# A helical minibinder against an HTH LytTR-type domain

An aspartate stands out at this binding site, a negative charge beside a stretch of mostly hydrophobic helix. It belongs to the target, an HTH LytTR-type domain-containing protein from Sphingobacteriaceae. All structures and binding changes here are computational predictions, not experimental observations.

Target sequence: MTKIVIHSQDHLHIINTDDIIFCQSDNGYTDINLAEGEKLTISRSLSRFSDELDESKFIRASQSYLINIDYVKSIDKKKRIIRLFDGAKIPFTGTIKELLGMISRTVMSP

Starting binder: NEDAEERIIAEFLRVFRMIQRAKRRLRRLAAAAAAAAENENGPPPPPPPEARRLRRRIIRRLRRLKRRLRRAFRRFLQ

Predicted complex (target, then binder):
């Protein structure tokens, strides 16, 4: 169980990275979507935040989205979205082959 | 064939979730062993034989699941 500290303007948040469902880039800020519906916004780019996270748990679906692979429910080929168990629909870039390859490499890591 | 491809993707995701569950079980076993060791004076005792046996079983299952995932991925590429 991995916990990280998140600084918002006046608050310190201690969150379990297992509770992060997905993150979305917002023009220099990152929206962190947590289990139970909570959302946090941090003044750090998605790329910088992603570097702090366990690469065996998260995949970069696009420049705009980082996804916890434990929440992936299905892949809709026609609509080109990843459906998550919380109901979120995440667009991805690249091919289905590339997406499955990313998932495969992530789960093969120790 | 689109139906066959969709079935291969579903199998891939199914096996992937089994892998993630097995990894979580290993982490829980490691956490339990670490907690038990905290209260010892001197070198930590070896884990009970049951816990070591369970850990080995999960590792063997994880290896089989990873092979199965690779096969599903290769079938998708064909």
């Amino acid at each position: 169980m991995t916990k990280i500290v998140i600084h918002s303007q006046d608050h310190l948040h201690i969150i379990n990275t297992d509770d992060i469902i997905f993150c979305q880039s917002d023009n220099g800020y990152t929206d962190i979507n947590l289990a139970e519906g909570e959302k946090l916004t941090i003044s750090r780019s998605l790329s910088r935040f992603s570097d702090e996270l366990d690469e065996s748990k998260f995949i970069r679906a696009s420049q705009s989205y980082l996804i916890n692979i434990d929440y992936v429910k299905s892949i809709d080929k026609k609509k080109r979205i990843i459906r998550l168990f919380d109901g979120a629909k995440i667009p991805f870039t690249g091919t289905i082959k590339e997406l499955l390859g990313m998932i495969s490499r992530t789960v093969m890591s120790p | 064939n689109e139906d066959a491809e969709e079935r291969i993707i579903a199998e891939f995701l199914r096996v992937f979730r089994m892998i993630q569950r097995a990894k979580r079980r290993l982490r829980r076993l490691a956490a339990a062993a670490a907690a038990a060791a905290e209260n010892e004076n001197g070198p930590p005792p070896p884990p009970p034989p049951e816990a070591r046996r369970l850990r080995r079983r999960i590792i063997r299952r994880l290896r089989r699941l990873k092979r199965r995932l690779r096969r599903a991925f290769r079938r998708f590429l064909q």

The 78-residue binder lays two helices across the site. Its F12, F16, F73 and F76 cover the target helix running from I96 to M108, while its Q20 and R24 meet that aspartate, target D70. Each mutant is built on the reference, meaning the best design so far, initially the starting binder.

## I9→A/K23→N/K66→Y/L77→Q

Binder I9 rests on target K77 and I96, and K23 hydrogen-bonds to the target backbone at V107 and S109. Binder K66 and L77 touch target M108 and K97, respectively. The mutations are predicted to weaken binding severely. No reliable pose emerges, so contacts cannot identify the cause.

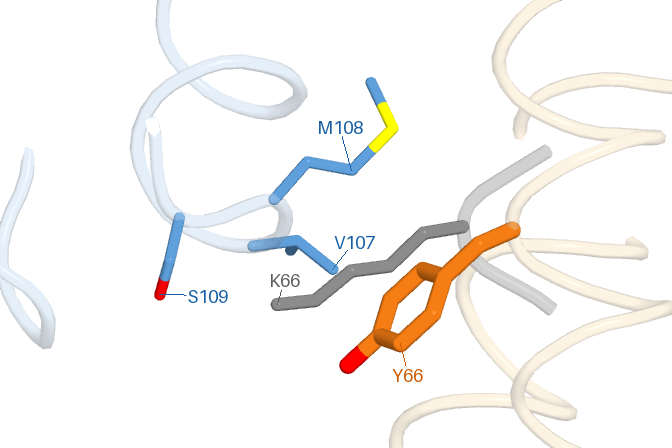
K66→Y near target V107, M108 and S109, with the old side chain gray, the new one orange and target residues blue. Dashes in these pictures mark polar contacts in a single prediction; the text goes by what most predictions agree on, which may be fewer bonds.

## E5→P/L69→Y/L77→E

Binder E5 forms a salt bridge with target K77, while L69 and L77 lie against target M108 and K97. This set is predicted to destabilize the complex greatly. Y69 gains a hydrogen bond to target S104, but P5 and E77 only graze their partners. Proline may also disturb the first helix.

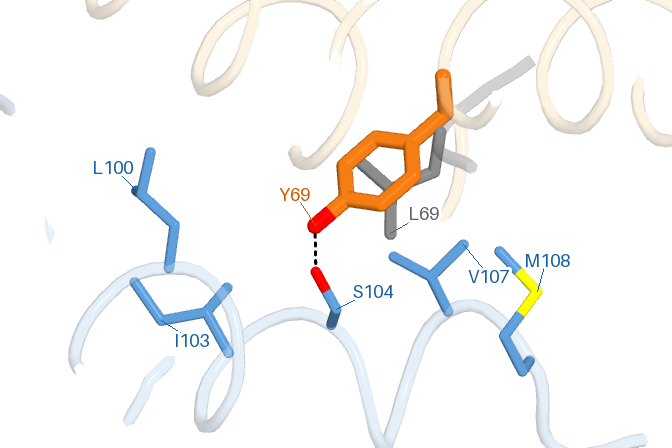
L69→Y beside target L100, I103, S104, V107 and M108.

## F16→L/Q20→R/F73→Y

Binder F16 covers target I69, I103 and V107, Q20 hydrogen-bonds to target D70, and F73 lies over target L100 and G101. Together the mutations are predicted to strengthen binding, and all three enter the reference.

L16 fits against target V72 and I103. R20 and Y73 hydrogen-bond to the target backbone at D70 and K97, respectively, and binder K23 and R27 gain salt bridges to target D70 and D18. Better charge pairing plausibly contributes, though no single mutation can be credited.

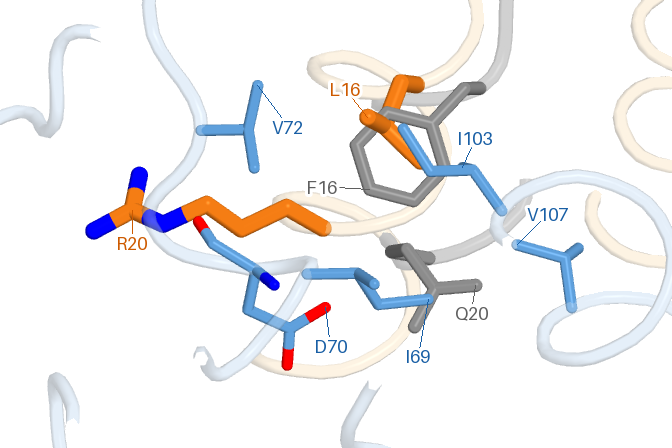
F16→L/Q20→R with target I69, D70, V72, I103 and V107.

## L16→I/R20→E/K23→N/F76→Q

Binder L16 touches target V72 and I103, R20 and K23 hold target D70, and F76 covers target I96, K97 and L100. Binding is predicted to weaken sharply. E20 brings a negative charge close to target D70, N23 loses the salt bridge, and Q76 keeps only target L100. Repulsion probably compounds the lost packing.

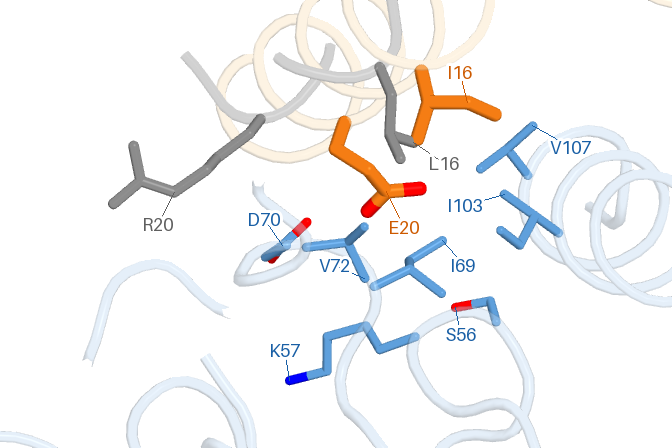
R20→E/L16→I near target I69, D70, V72, I103 and V107.

## E2→Q/R70→F/Y73→N

Binder E2 has no lasting contact, and R70 brushes target S104 and M108. Y73 spans target L100, G101 and S104 while bonding to the target backbone at K97. The combination is predicted to destabilize the complex. Q2 hydrogen-bonds to target K77 and F70 packs more closely, but these gains may not repay the loss of the ring at binder position 73.

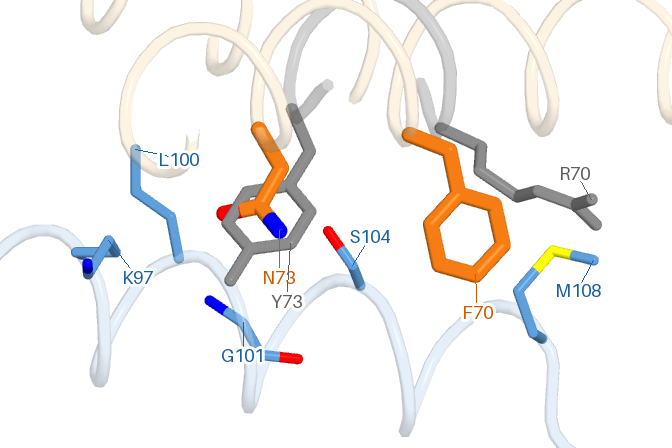
Y73→N/R70→F against target K97, L100, G101, S104 and M108.

## E6→D/A22→E/A33→I/R70→N

Binder E6 grazes target K77, R70 grazes target S104 and M108, and neither alanine has a steady partner. These mutations are predicted to stabilize the complex, and all four are carried forward. D6 forms a salt bridge with target K77 and N70 hydrogen-bonds to target S104, although Y73 loses its backbone bond. The shorter polar side chains may simply sit at a better distance from their partners.

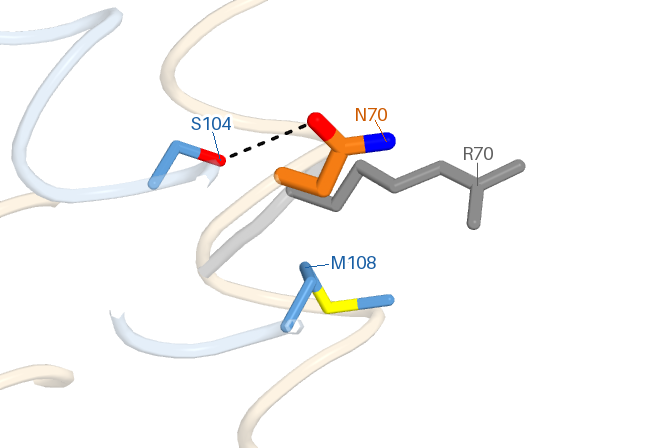
R70→N beside target S104 and M108.

## E5→I/I9→V/L16→V

Binder E5 and I9 both engage target K77, and L16 meets target V72 and I103. Predicted binding weakens. I5 still touches the lysine but cannot pair with its charge, V9 shifts to target I75, and V16 trades target V72 for V107. Binder R20 and K23 also lose their bonds to target D70, which may add to the cost.

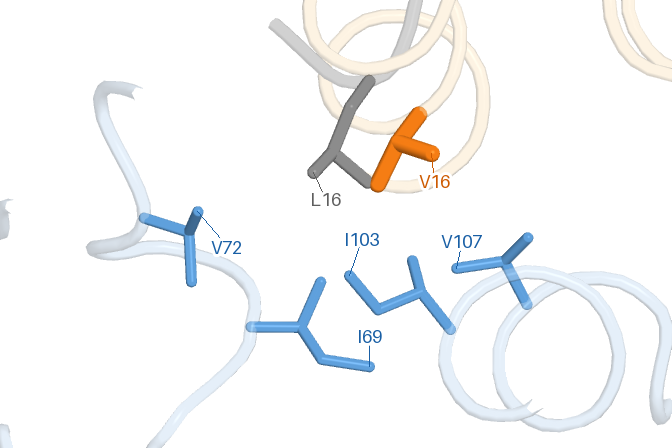
L16→V among target I69, V72, I103 and V107.

## I9→L/F12→N/L16→M/Y73→F

Binder F12 covers target L100, I103 and S104, flanked by I9 on target K77 and L16 on target V72 and I103. Y73 lies across target L100, G101 and S104. The mutations are predicted to destabilize the complex markedly. L9, M16 and F73 all find packing partners, whereas N12 has none, making the missing phenylalanine the likeliest cause.

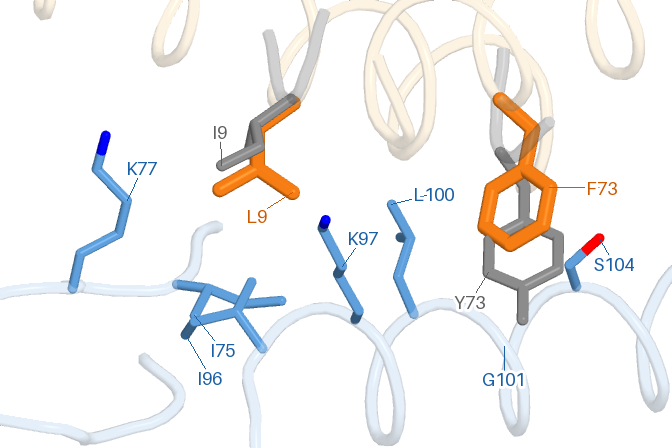
Y73→F/I9→L with target I75, K77, L100, G101 and S104.

## I9→Y/F12→D/R27→Y

Binder I9 leans on target K77, F12 sits on target L100, I103 and S104, and R27 pairs with target D18. Binding is predicted to weaken drastically, and the binder cannot be placed with confidence. A carboxylate facing hydrophobic residues would be costly, as would the lost salt bridge, but both explanations are conjecture.

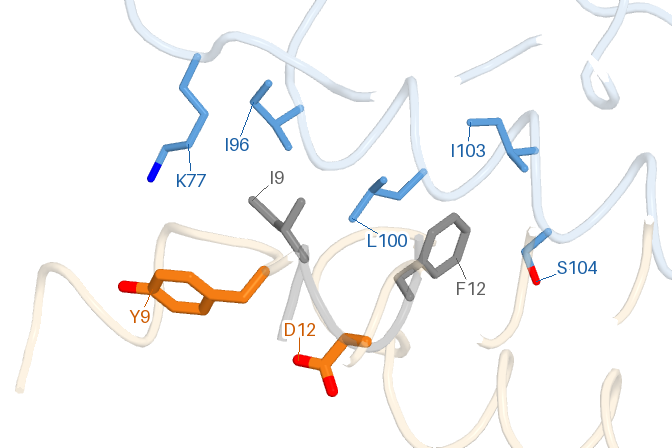
I9→Y/F12→D laid onto the earlier design's pose, near target K77, I96, L100, I103 and S104.

## I9→M/K23→F/K66→R

Binder I9 touches target K77, K23 pairs with target D70, and K66 bonds to the target backbone at V107. The trio is predicted to destabilize the complex substantially. M9 adds target I75, R66 moves to target M108, and F23 scarcely reaches target V107. Losing the K23 charge may matter, even though R20 takes up a salt bridge to target D70.

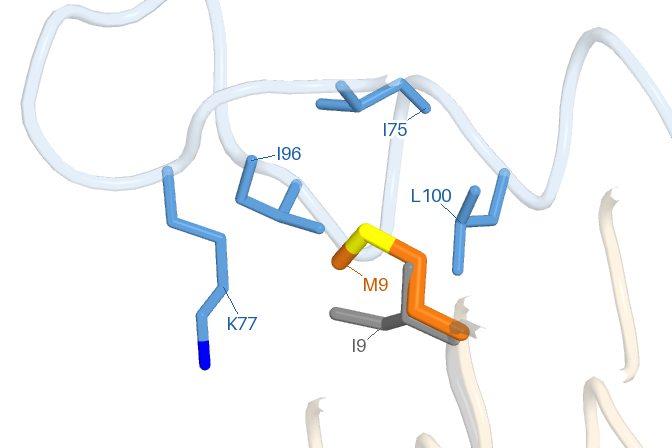
I9→M beside target I75, K77, I96 and L100.

## R24→I/I59→R/L62→I/F76→Y

Of these binder residues, only F76 steadily contacts the target, at I96, K97 and L100. Predicted binding is essentially unchanged, so the reference stays. Y76 keeps target K97 and L100, suggesting that either aromatic ring serves, and the other three remain out of contact.

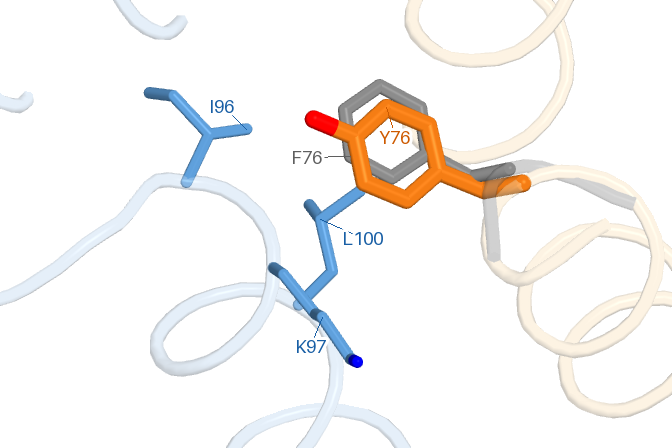
F76→Y against target I96, K97 and L100.

## E2→D/I9→R/K23→F

Binder E2 skims target K77, I9 rests against it, and K23 pairs with target D70. This set is predicted to weaken binding greatly, leaving no dependable pose. R9 might repel the target lysine, while F23 cannot form a salt bridge.

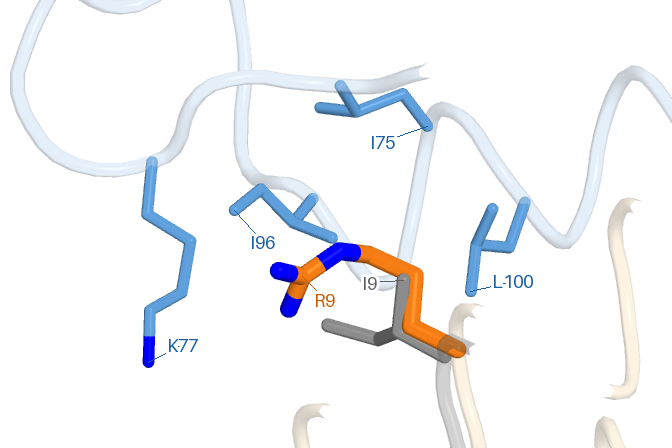
I9→R near target I75, K77, I96 and L100.

## D6→N/I9→V/K23→Q

Binder D6 and K23 form salt bridges with target K77 and D70, and I9 also touches target K77. The mutations are predicted to destabilize the complex severely. N6 and Q23 make only glancing contacts, and V9 moves to target I75. Neutral amides seem poor substitutes for the two charges, though the valine may share the blame.

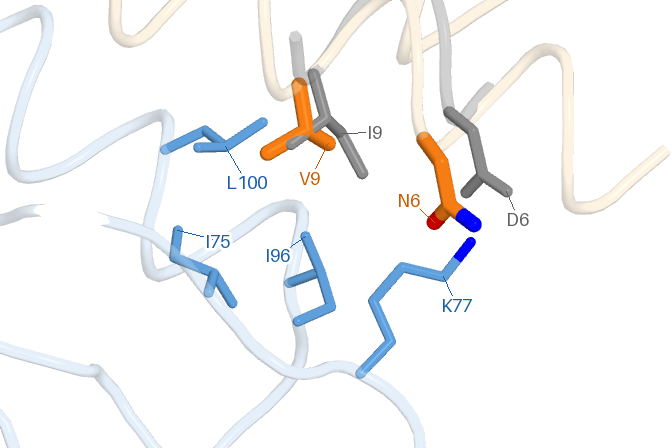
I9→V/D6→N with target I75, K77, I96 and L100.

## F12→M/L16→M/K23→P/R67→N

Binder F12 and L16 meet around target I103, K23 pairs with target D70, and R67 brushes target M108. Binding is predicted to weaken. M12 retains only target L100, M16 shifts to target I69 and V107, and neither P23 nor N67 holds a contact. Reduced packing and a proline within the helix probably both contribute.

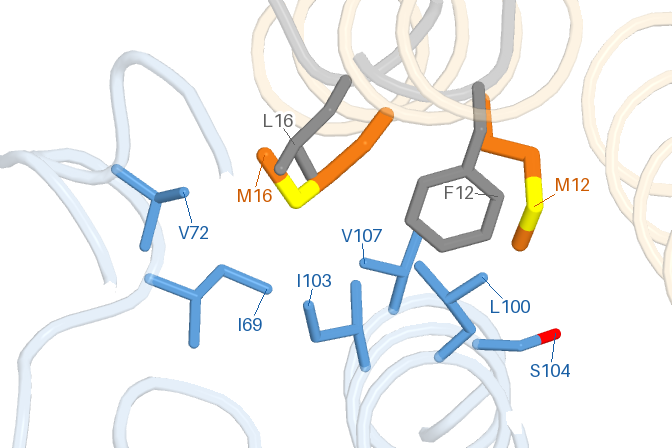
L16→M/F12→M among target I69, V72, L100, I103, S104 and V107.

## L13→I/R20→Y/R67→K/L69→F

Binder L13 lies on target S74 and I75, and R20 engages target D70 and F85. R67 grazes target M108, and L69 touches target V107. The changes are predicted to destabilize the complex heavily. I13 keeps only target I75, Y20 bonds to the target backbone at S56, and F69 adds target S104. Binder K23 and N70 lose their polar links, perhaps because the new rings displace the helices.

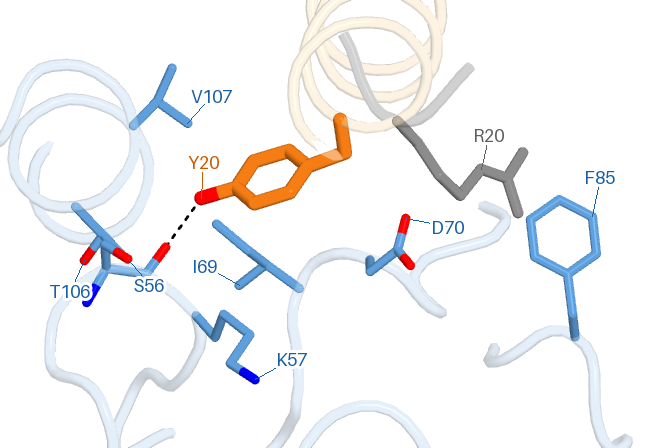
R20→Y near target S56, I69, D70 and F85.

## L13→A/L16→I/F76→Y

Binder L13 covers the target strand at S74 and I75, L16 meets target V72 and I103, and F76 meets target I96, K97 and L100. Predicted binding weakens steeply. I16 and Y76 keep those partners, but A13 hardly reaches the strand. Since Y76 is tolerated in an earlier mutant, shortening L13 is the leading suspect, although I16 is not cleared.

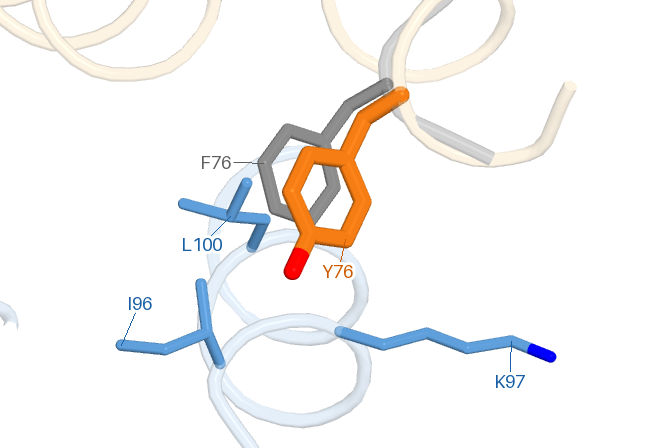
F76→Y beside target I96, K97 and L100.

## R7→A/K66→A/L69→V

Binder R7 has no steady partner. K66 and L69 both touch target V107, with K66 also bonding to its backbone. The mutations are predicted to strengthen binding, and this mutant becomes the reference. A66 still touches target V107, V69 settles on target S104, and N70 gains target M108. Smaller side chains may seat the second helix better, though removing two positive charges could also help.

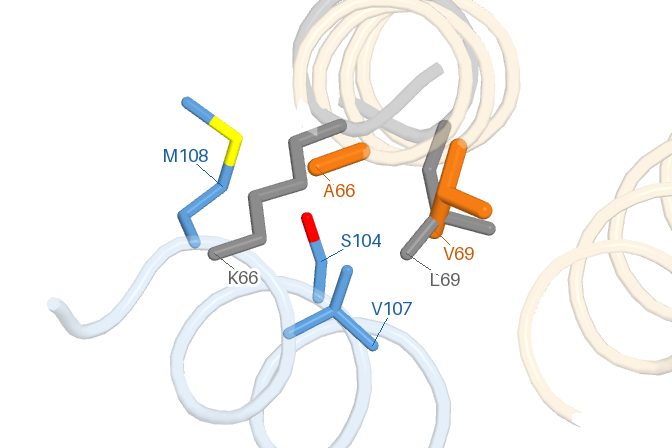
K66→A/L69→V against target S104, V107 and M108.

## A31→T/P45→S/F76→Y

Binder A31, in the first helix, and P45, in the loop, make no lasting contact, while F76 covers target I96, K97 and L100. The complex is predicted to be about as stable as before, and the reference is kept. T31 and S45 stay off the target, and Y76 retains target K97 and L100, which again seems sufficient.

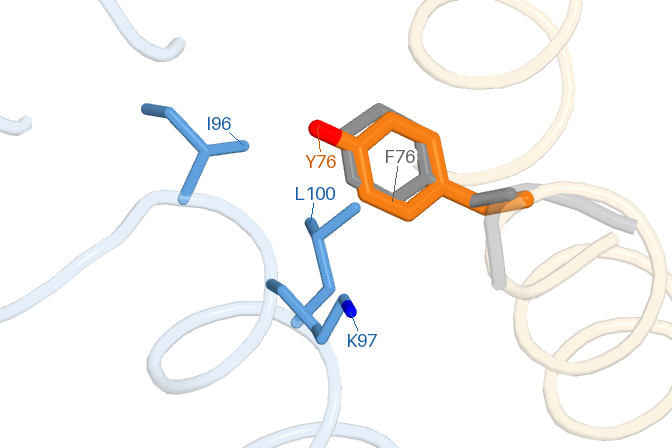
F76→Y with target I96, K97 and L100.

## The final design and what the target wants

The best design carries E6→D/R7→A/F16→L/Q20→R/A22→E/A33→I/K66→A/L69→V/R70→N/F73→Y. Together these are predicted to strengthen binding greatly over the start, with a confidently modelled interface.

Final binder: NEDAEDAIIAEFLRVLRMIRREKRRLRRLAAAIAAAAENENGPPPPPPPEARRLRRRIIRRLRRLARRVNRAYRRFLQ

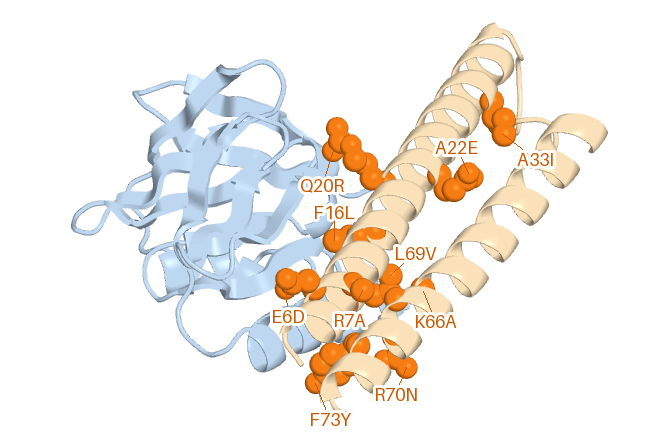
The final complex, with the target pale blue, the binder pale orange and side chains that differ from the start as orange spheres.

The predictions favor a hydrophobic center: binder F12 on target L100 and I103, L13 on target S74 and I75, and L16 between target V72 and I103. Aromatic rings at binder positions 73 and 76 complete the cover around target L100, with phenylalanine or tyrosine acceptable at 76. Near target S104, V107 and M108, the favored binder combination is compact: A66, V69 and a hydrogen-bonding N70.

Complementary charges flank this center. Binder E5 and D6 face target K77, binder R20 and K23 face target D70, and binder R27 reaches target D18, although that last salt bridge disappears in one mutant at no evident cost.

Because the mutations come in groups, these preferences are inferences. Every mutant that replaces binder I9 or K23 is predicted to bind less well, so both are worth keeping, even though I9 is not among the final steady contacts. The predictions also argue against small or polar replacements for binder F12 and L13, an acid facing target D70, and proline in the first helix.